# Mutating a minibinder against Cas2

The target was the bacterial CRISPR-associated endoribonuclease Cas2.

Target sequence: MYIILIYDICKDENGQKRWNRVFKLCKQYLVHIQKSVFEGEISEADLMILKKSIEKEIKKECDSVIIFKSRNKRWLDKDIMGIEQDDPFMI

Starting binder sequence: SPEEELRKNLRTGARYAFALFFAMKASDRKEFEKLKAQFREAVKDDPGNSAIVDDFVSKLSKIMNAGGPKVPDFKKLVIYAMVKLMKALAAQ

Predicted structure:
Amino acid sequence: MYIILIYDICKDENGQKRWNRVFKLCKQYLVHIQKSVFEGEISEADLMILKKSIEKEIKKECDSVIIFKSRNKRWLDKDIMGIEQDDPFMI
Amino acid sequence: SPEEELRKNLRTGARYAFALFFAMKASDRKEFEKLKAQFREAVKDDPGNSAIVDDFVSKLSKIMNAGGPKVPDFKKLVIYAMVKLMKALAAQ
């Protein structure tokens, strides 16, 4: 499946370290577009591994990861990591 | 190919949406206006995508005018707009 992954790391004393660690994880599976935006083909199994690895590095109360998943031209799913609040705009 | 065009549209959308978000977080109004113009220019030859991008940048402009990063739930509002943008671009 094709994905686009975007992440935003909050600015704190360890933010740059987290940013660099997430960057390196994403580089193992995906193509860097710019800043913290990545794209590429990935299997479901590799995506689960990548998400688990990113989850260990992020600070859930302020960092965010957004993953857009496309299995065909007219379908796009999303996953959001970090900010855990459910609300009506999380579709 | 159709798949290459889809990937190009999604890449363009993600690049500009994140760049706009970053300019908004920085309260950089000049960069925000520049990026809006660049995003519109990038899709100008596709009327469907142009309408989608116009709707998106209009939403972000409203957030910026309301106080930008000082708006309650600022990050969530921008993320919601990004999700709608990307879904609309994928449906073209």

All structures here were modeled, so every effect on binding is a prediction rather than a measurement.

## Step 1: R15→K and A90→M

In binder helix 1, R15 lay against target I33 and Q34, hydrogen-bonding to the latter, while A90 in helix 4 grazed target K73. With R15→K and A90→M, the binder ranked worse, and the start remained the working design. The variant could not be placed reliably on the target, so its contacts offered no explanation.

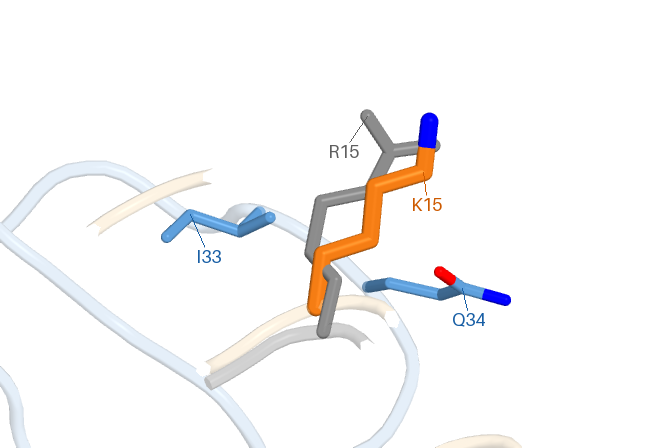
Binder R15→K beside target I33 and Q34, with the old side chain gray, the new one orange and target residues blue. Here and below, any dashes link polar atoms that lie close in one sampled model; the description keeps to bonds found in a majority of the models.

## Step 2: F18→W and K76→S

F18→W enlarged a helix 1 ring that rested on target I6, K35 and V37, and K76→S shortened a helix 4 lysine that brushed target F89. The pair was predicted to be severely damaging and was dropped. No trustworthy binding mode emerged. Tryptophan may have been too bulky for that patch, although the serine could also have contributed.

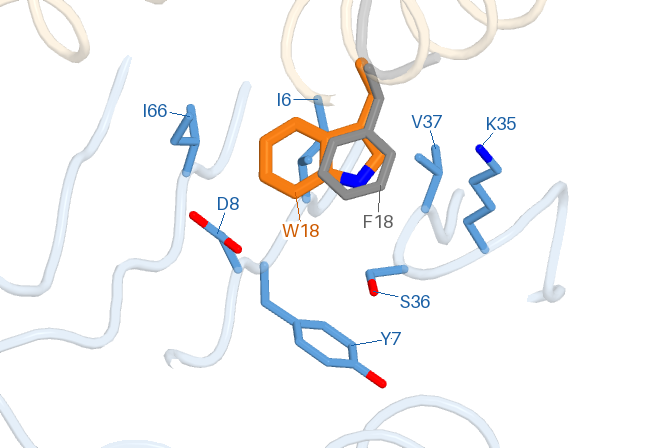
Binder F18→W among target I6, K35, S36 and V37.

## Step 3: F22→Q and L77→K

F22→Q and L77→K made two hydrophobic positions polar. F22 in helix 1 had only skimmed target K35, as L77 in helix 4 had target F89. This variant ranked far better and became the working design.

Binder Q22 just reached target D8, and K77 had no lasting partner. Elsewhere, binder R15 lost its backbone hydrogen bond to target Q34, and binder Y80 came off target F89. These contacts did not explain the gain; perhaps polar side chains better suited the partly exposed rim.

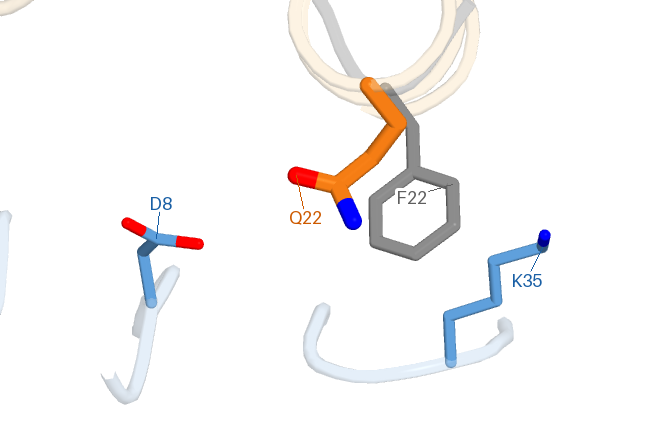
Binder F22→Q near target D8 and K35.

## Step 4: A14→V and A91→D

Binder A14 sat against target I4 from helix 1, whereas A91 in helix 4 had no regular partner. Together, A14→V and A91→D were predicted to destabilize the complex, and neither was kept. The valine reached target I4, I6 and V37, and the aspartate grazed target R74. Despite its wider contacts, valine may have crowded the strands, or the aspartate may have weakened its helix.

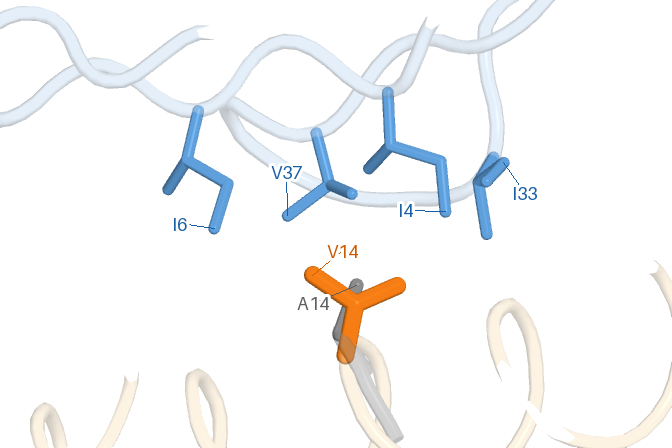
Binder A14→V facing target I4, I6, I33 and V37.

## Step 5: I79→M and M86→F

Both mutations fell in helix 4: I79→M at a contact with target I66, and M86→F at one with target F68. The result ranked far worse than the working design and was set aside. Both partners were retained, and binder F86 also touched target I6. Since the side chains stayed hydrophobic, a poorer fit in shape at either site seemed plausible.

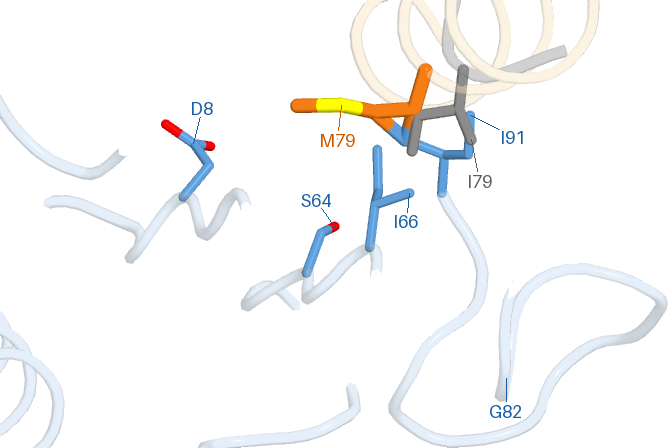
Binder I79→M with target D8, S64 and I66.

## Step 6: R11→Y and F18→I

In helix 1, R11 lay along target I33 and formed a salt bridge with target E39, while F18 covered target I6, K35, S36 and V37. Combining R11→Y with F18→I was predicted to destabilize the complex greatly, so the working design stood. The binder's placement became uncertain. Tyrosine could not have supplied the salt bridge, a likely cost that was inseparable from any effect of the isoleucine.

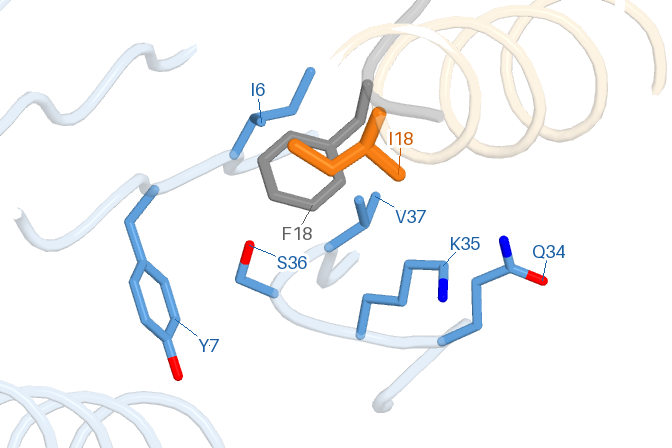
Binder F18→I against target I6, K35, S36 and V37.

## Step 7: D73→N and Y80→A

D73→N neutralized a binder loop residue, and Y80→A removed a ring from helix 4. Neither old side chain touched the target consistently in the working design. The pair was predicted to be advantageous and was carried forward. The new residues made no persistent contacts either, leaving the cause unclear. Less bulk near the target's C-terminal tail, or less negative charge near its acidic residues, might have helped.

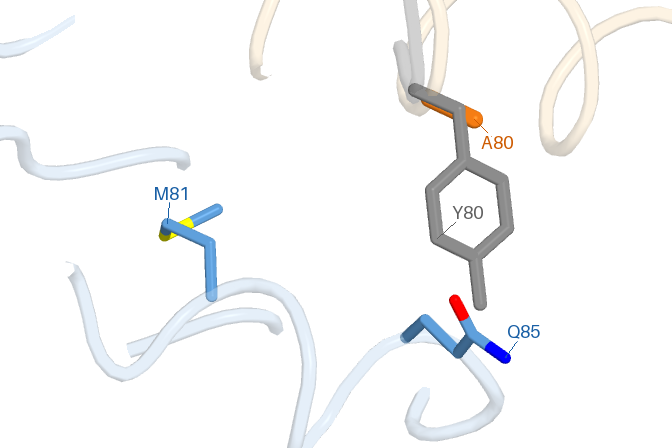
Binder Y80→A near target M81 and Q85.

## Step 8: R15→V and F18→V

R15→V and F18→V shrank two side chains a turn apart in helix 1. R15 had leaned on target I33 and hydrogen-bonded to target Q34; F18 had spanned target I6, K35, S36 and V37. The double mutant ranked better and took over as the working design.

Binder V15 still met target Q34, and V18 kept target I6, K35 and V37. In helix 4, K76 gained contact with target D86 and I79 with target Q85, although K87 came near the similarly charged target K78. Binder A14 left target I4. The smaller side chains may have let both helices settle more comfortably, but neither valine could be credited alone.

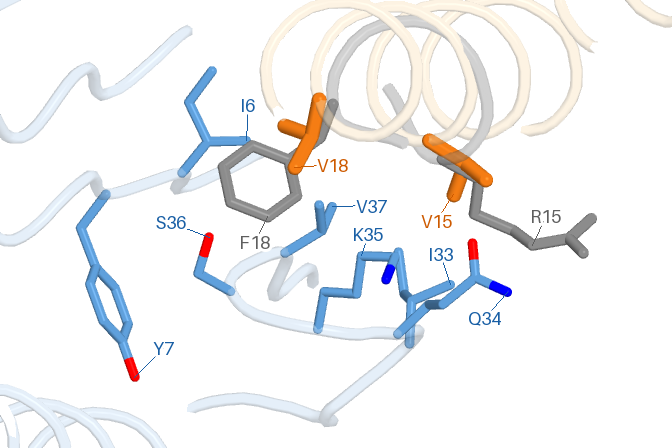
Binder F18→V and R15→V with target I6, I33, Q34, K35 and V37.

## Step 9: R7→M and V18→M

Binder R7, early in helix 1, rested on target Y2 and paired with target E41; V18 contacted target I6, K35 and V37. Introducing R7→M and V18→M was predicted to be damaging, and both were discarded. M7 spread over target Y2, I4 and W75, M18 touched target I6 and V37, and binder Q22 hydrogen-bonded to target D8. The added contacts may not have repaid the lost salt bridge.

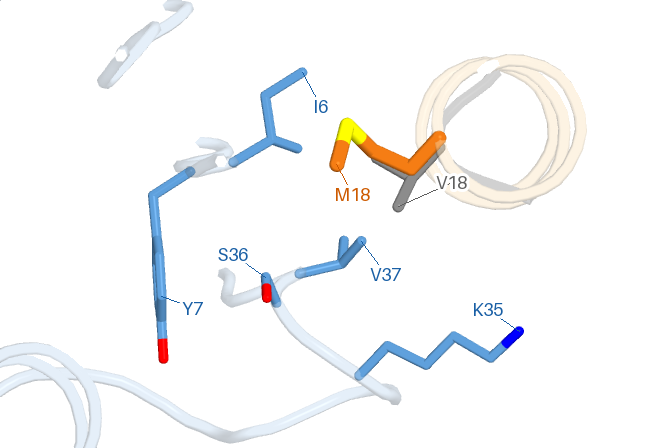
Binder V18→M beside target I6, K35 and V37.

## Step 10: V18→N and S50→A

V18→N put an amide where valine had met target I6, K35 and V37, and S50→A altered a helix 3 residue with no regular target partner. They were predicted to be tolerated, ranking about level, and were not adopted. Binder N18 retained target I6 and V37, A14 gained target I4 and I6, and Q22 hydrogen-bonded to target D8. Compactness may have mattered more than hydrophobicity at position 18.

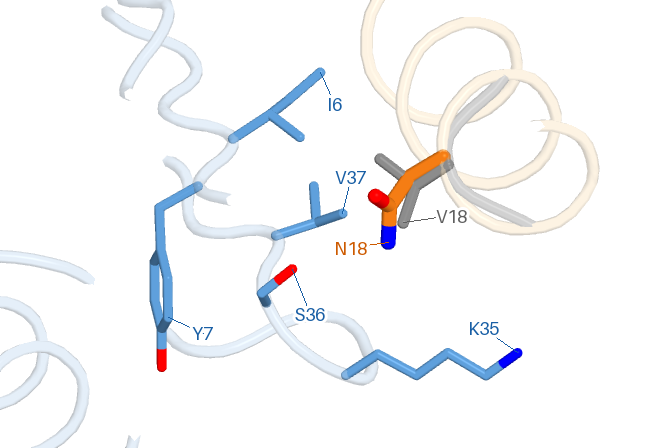
Binder V18→N with target I6, K35, S36 and V37.

## Step 11: K25→Y and A80→L

K25→Y replaced a helix 1 lysine salt-bridged to target D8, while A80→L enlarged a residue that skimmed target Q85 and D86. The variant ranked worse and was dropped. Y25 found no steady partner, and L80 only brushed target F89 and M90. Binder A14 gained target I6, but L10 left target L76 and K76 left target I83 and Q85. Losing the charge pair, displacing the target's tail, or both could have been responsible.

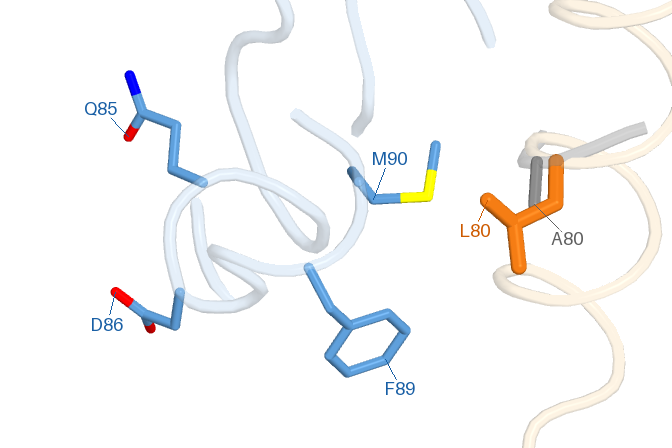
Binder A80→L near target Q85, D86, F89 and M90.

## Step 12: Q22→S and M82→Q

By now binder Q22 had no consistent target contact, and M82 in helix 4 lightly touched target I6, I66 and F68. Q22→S with M82→Q left the ranking essentially unchanged, and the working design stayed. S22 remained unengaged and Q82 grazed the same residues as methionine, though binder K76 lost target Q85. Both positions seemed to contribute little direct packing.

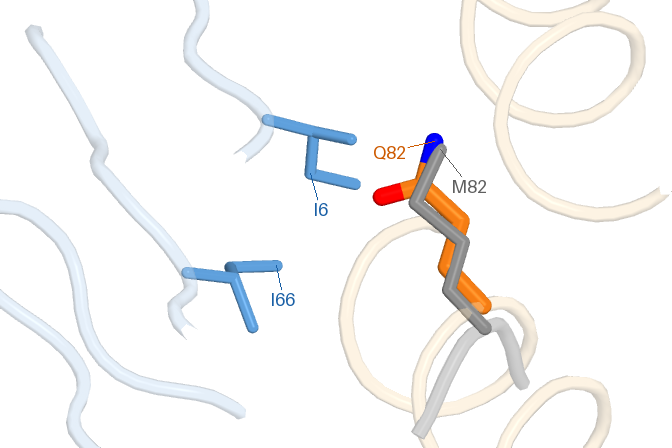
Binder M82→Q opposite target I6 and I66.

## Step 13: R7→I and M86→I

R7→I replaced the arginine that engaged target Y2 and E41, and M86→I the methionine on target F68. Modeling predicted that the pair would destabilize the complex, so it was not retained. The isoleucines kept those aromatic partners, but the salt bridge was gone. Binder M82 gained target I6, while K76 lost target Q85 and D86. As in step 9, the missing charge was a suspect, alongside the branched shape at position 86.

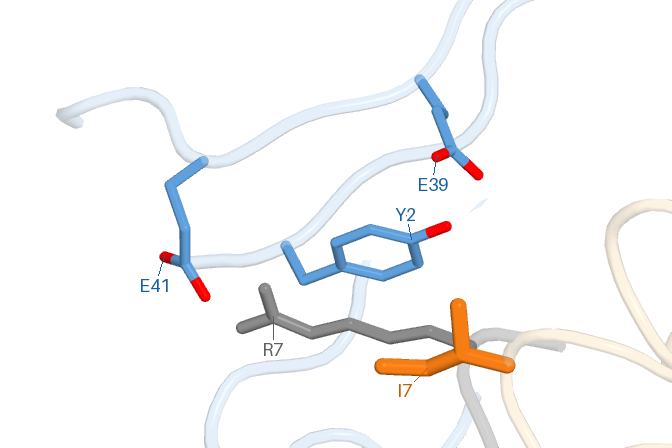
Binder R7→I with target Y2, E39 and E41.

## Step 14: A80→G and K84→R

Within helix 4, A80 made glancing contact with target Q85 and D86, and K84 had no lasting partner. A80→G and K84→R were predicted to be tolerated without a clear gain, leaving the working design in place. G80 grazed target Q85, R84 stayed free, and binder I79 picked up target E84. Position 80 apparently needed little side chain.

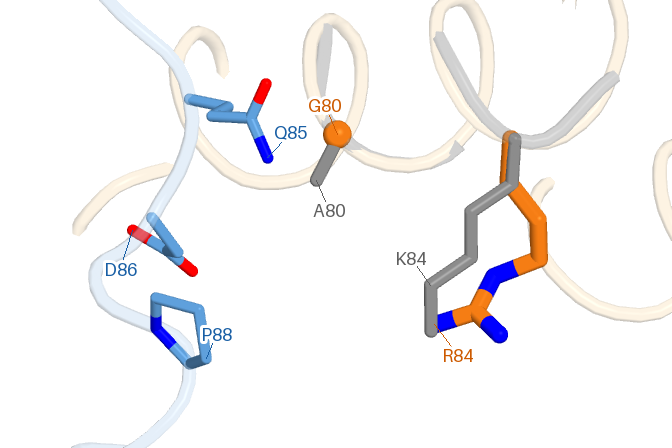
Binder K84→R and A80→G near target Q85, D86 and P88.

## Step 15: V15→H and K75→Y

V15→H changed the residue resting on target Q34, and K75→Y changed a well-connected helix 4 lysine. That lysine lay against target D8 and I83, salt-bridged to D8, and hydrogen-bonded to target S64 and the backbone of target C62. The variant ranked far worse and was discarded. It gave no dependable model of the complex. Tyrosine probably could not replace the ammonium group in that polar site, though histidine may have added to the damage.

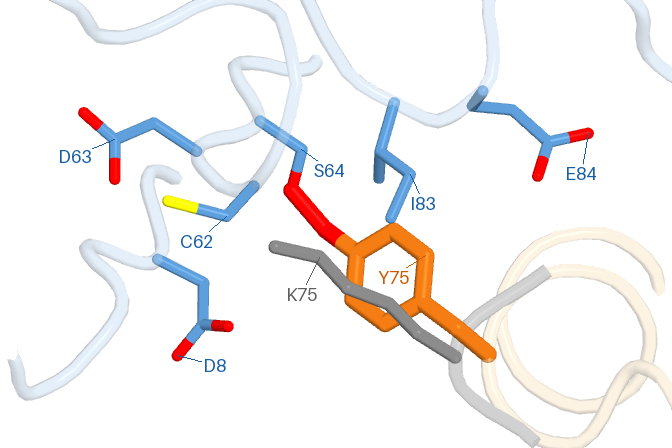
Binder K75→Y among target D8, C62, S64 and I83.

## Step 16: R7→E and M86→R

R7→E reversed the charge next to target Y2 and E41, and M86→R introduced one at the contact with target F68. Strong destabilization of the complex was predicted, and neither mutation was kept. With no reliable placement to inspect, the reasons were conjectural: glutamate would be expected to repel target E41, and arginine would be costly to bury on a hydrophobic surface.

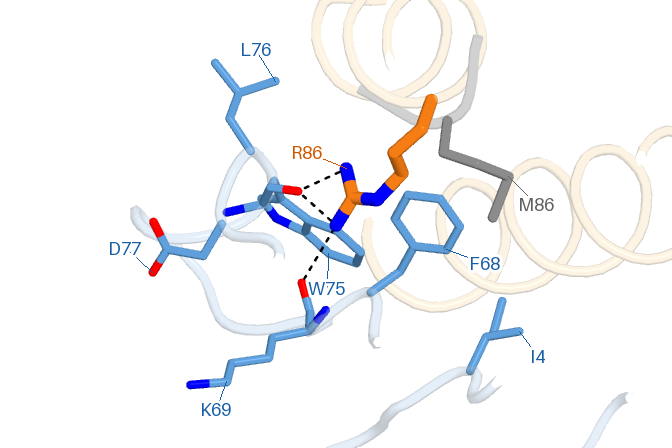
Binder M86→R facing target I4, F68, W75 and L76.

## Step 17: R11→G and K75→R

R11→G removed the side chain that met target I33 and E39, while K75→R altered the one held by target D8, C62, S64 and I83. This pair ranked worse and was not carried forward.

G11 only skimmed target I4 and I33. R75 preserved the salt bridge and hydrogen bonds but lost target I83. The binder shifted: its A14 gained target I6 and V15 gained target I33 and V37, while L10 left target L76 and K76 left target I83 and Q85. The lost bridge to target E39 and glycine's flexibility were plausible causes, though the larger arginine could not be excluded.

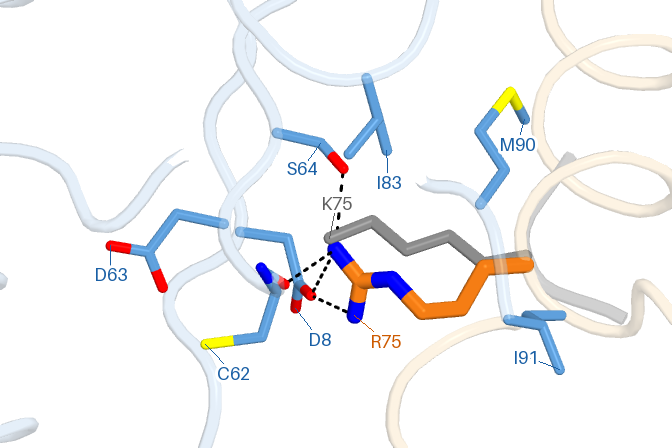
Binder K75→R with target D8, C62, S64 and I83.

## The final design

The best design came from step 8 and ranked far better than the start, with a confidently predicted interface. It carried R15→V, F18→V, F22→Q, D73→N, L77→K and Y80→A.

Final binder sequence: SPEEELRKNLRTGAVYAVALFQAMKASDRKEFEKLKAQFREAVKDDPGNSAIVDDFVSKLSKIMNAGGPKVPNFKKKVIAAMVKLMKALAAQ

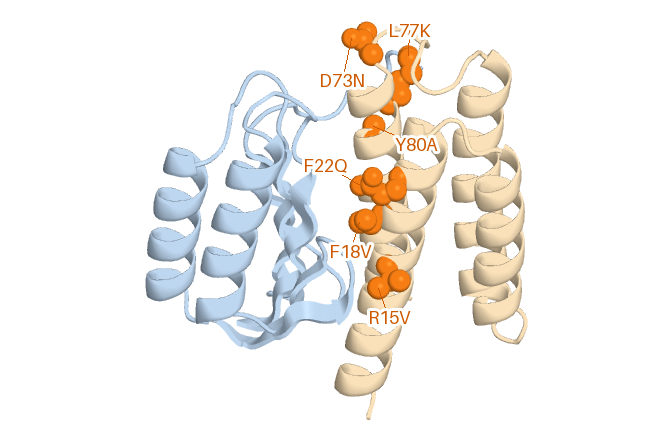
The whole final complex, with the target pale blue, the binder pale orange and side chains that differ from the start as orange spheres.

## What the target wanted from a binder

The predictions favored helices 1 and 4 laid across the target's hydrophobic strands, with positive side chains meeting the surrounding acids. Binder R7 paired with target E41, R11 with target E39, and both K25 and K75 with target D8. Every variant that removed one of these charges ranked worse, although each carried a second mutation. In the final model, binder K76 also followed the target's I83–D86 loop, making a backbone hydrogen bond to D86, with which binder K77 formed a salt bridge.

For packing, the models favored moderate aliphatic side chains: binder L10 on target I4 and L76, I79 on target I66, and V83 and M86 on target F68. They also favored alanine at binder position 14, valine at 15, compact valine or asparagine at 18, a polar residue at 22, and alanine or glycine at 80.

The paired results argued against losing the salt bridges, placing bulky residues at binder positions 18 or 80, or exchanging M86 for an aromatic, branched or charged side chain. Extra hydrophobic contact alone was a poor guide to predicted binding.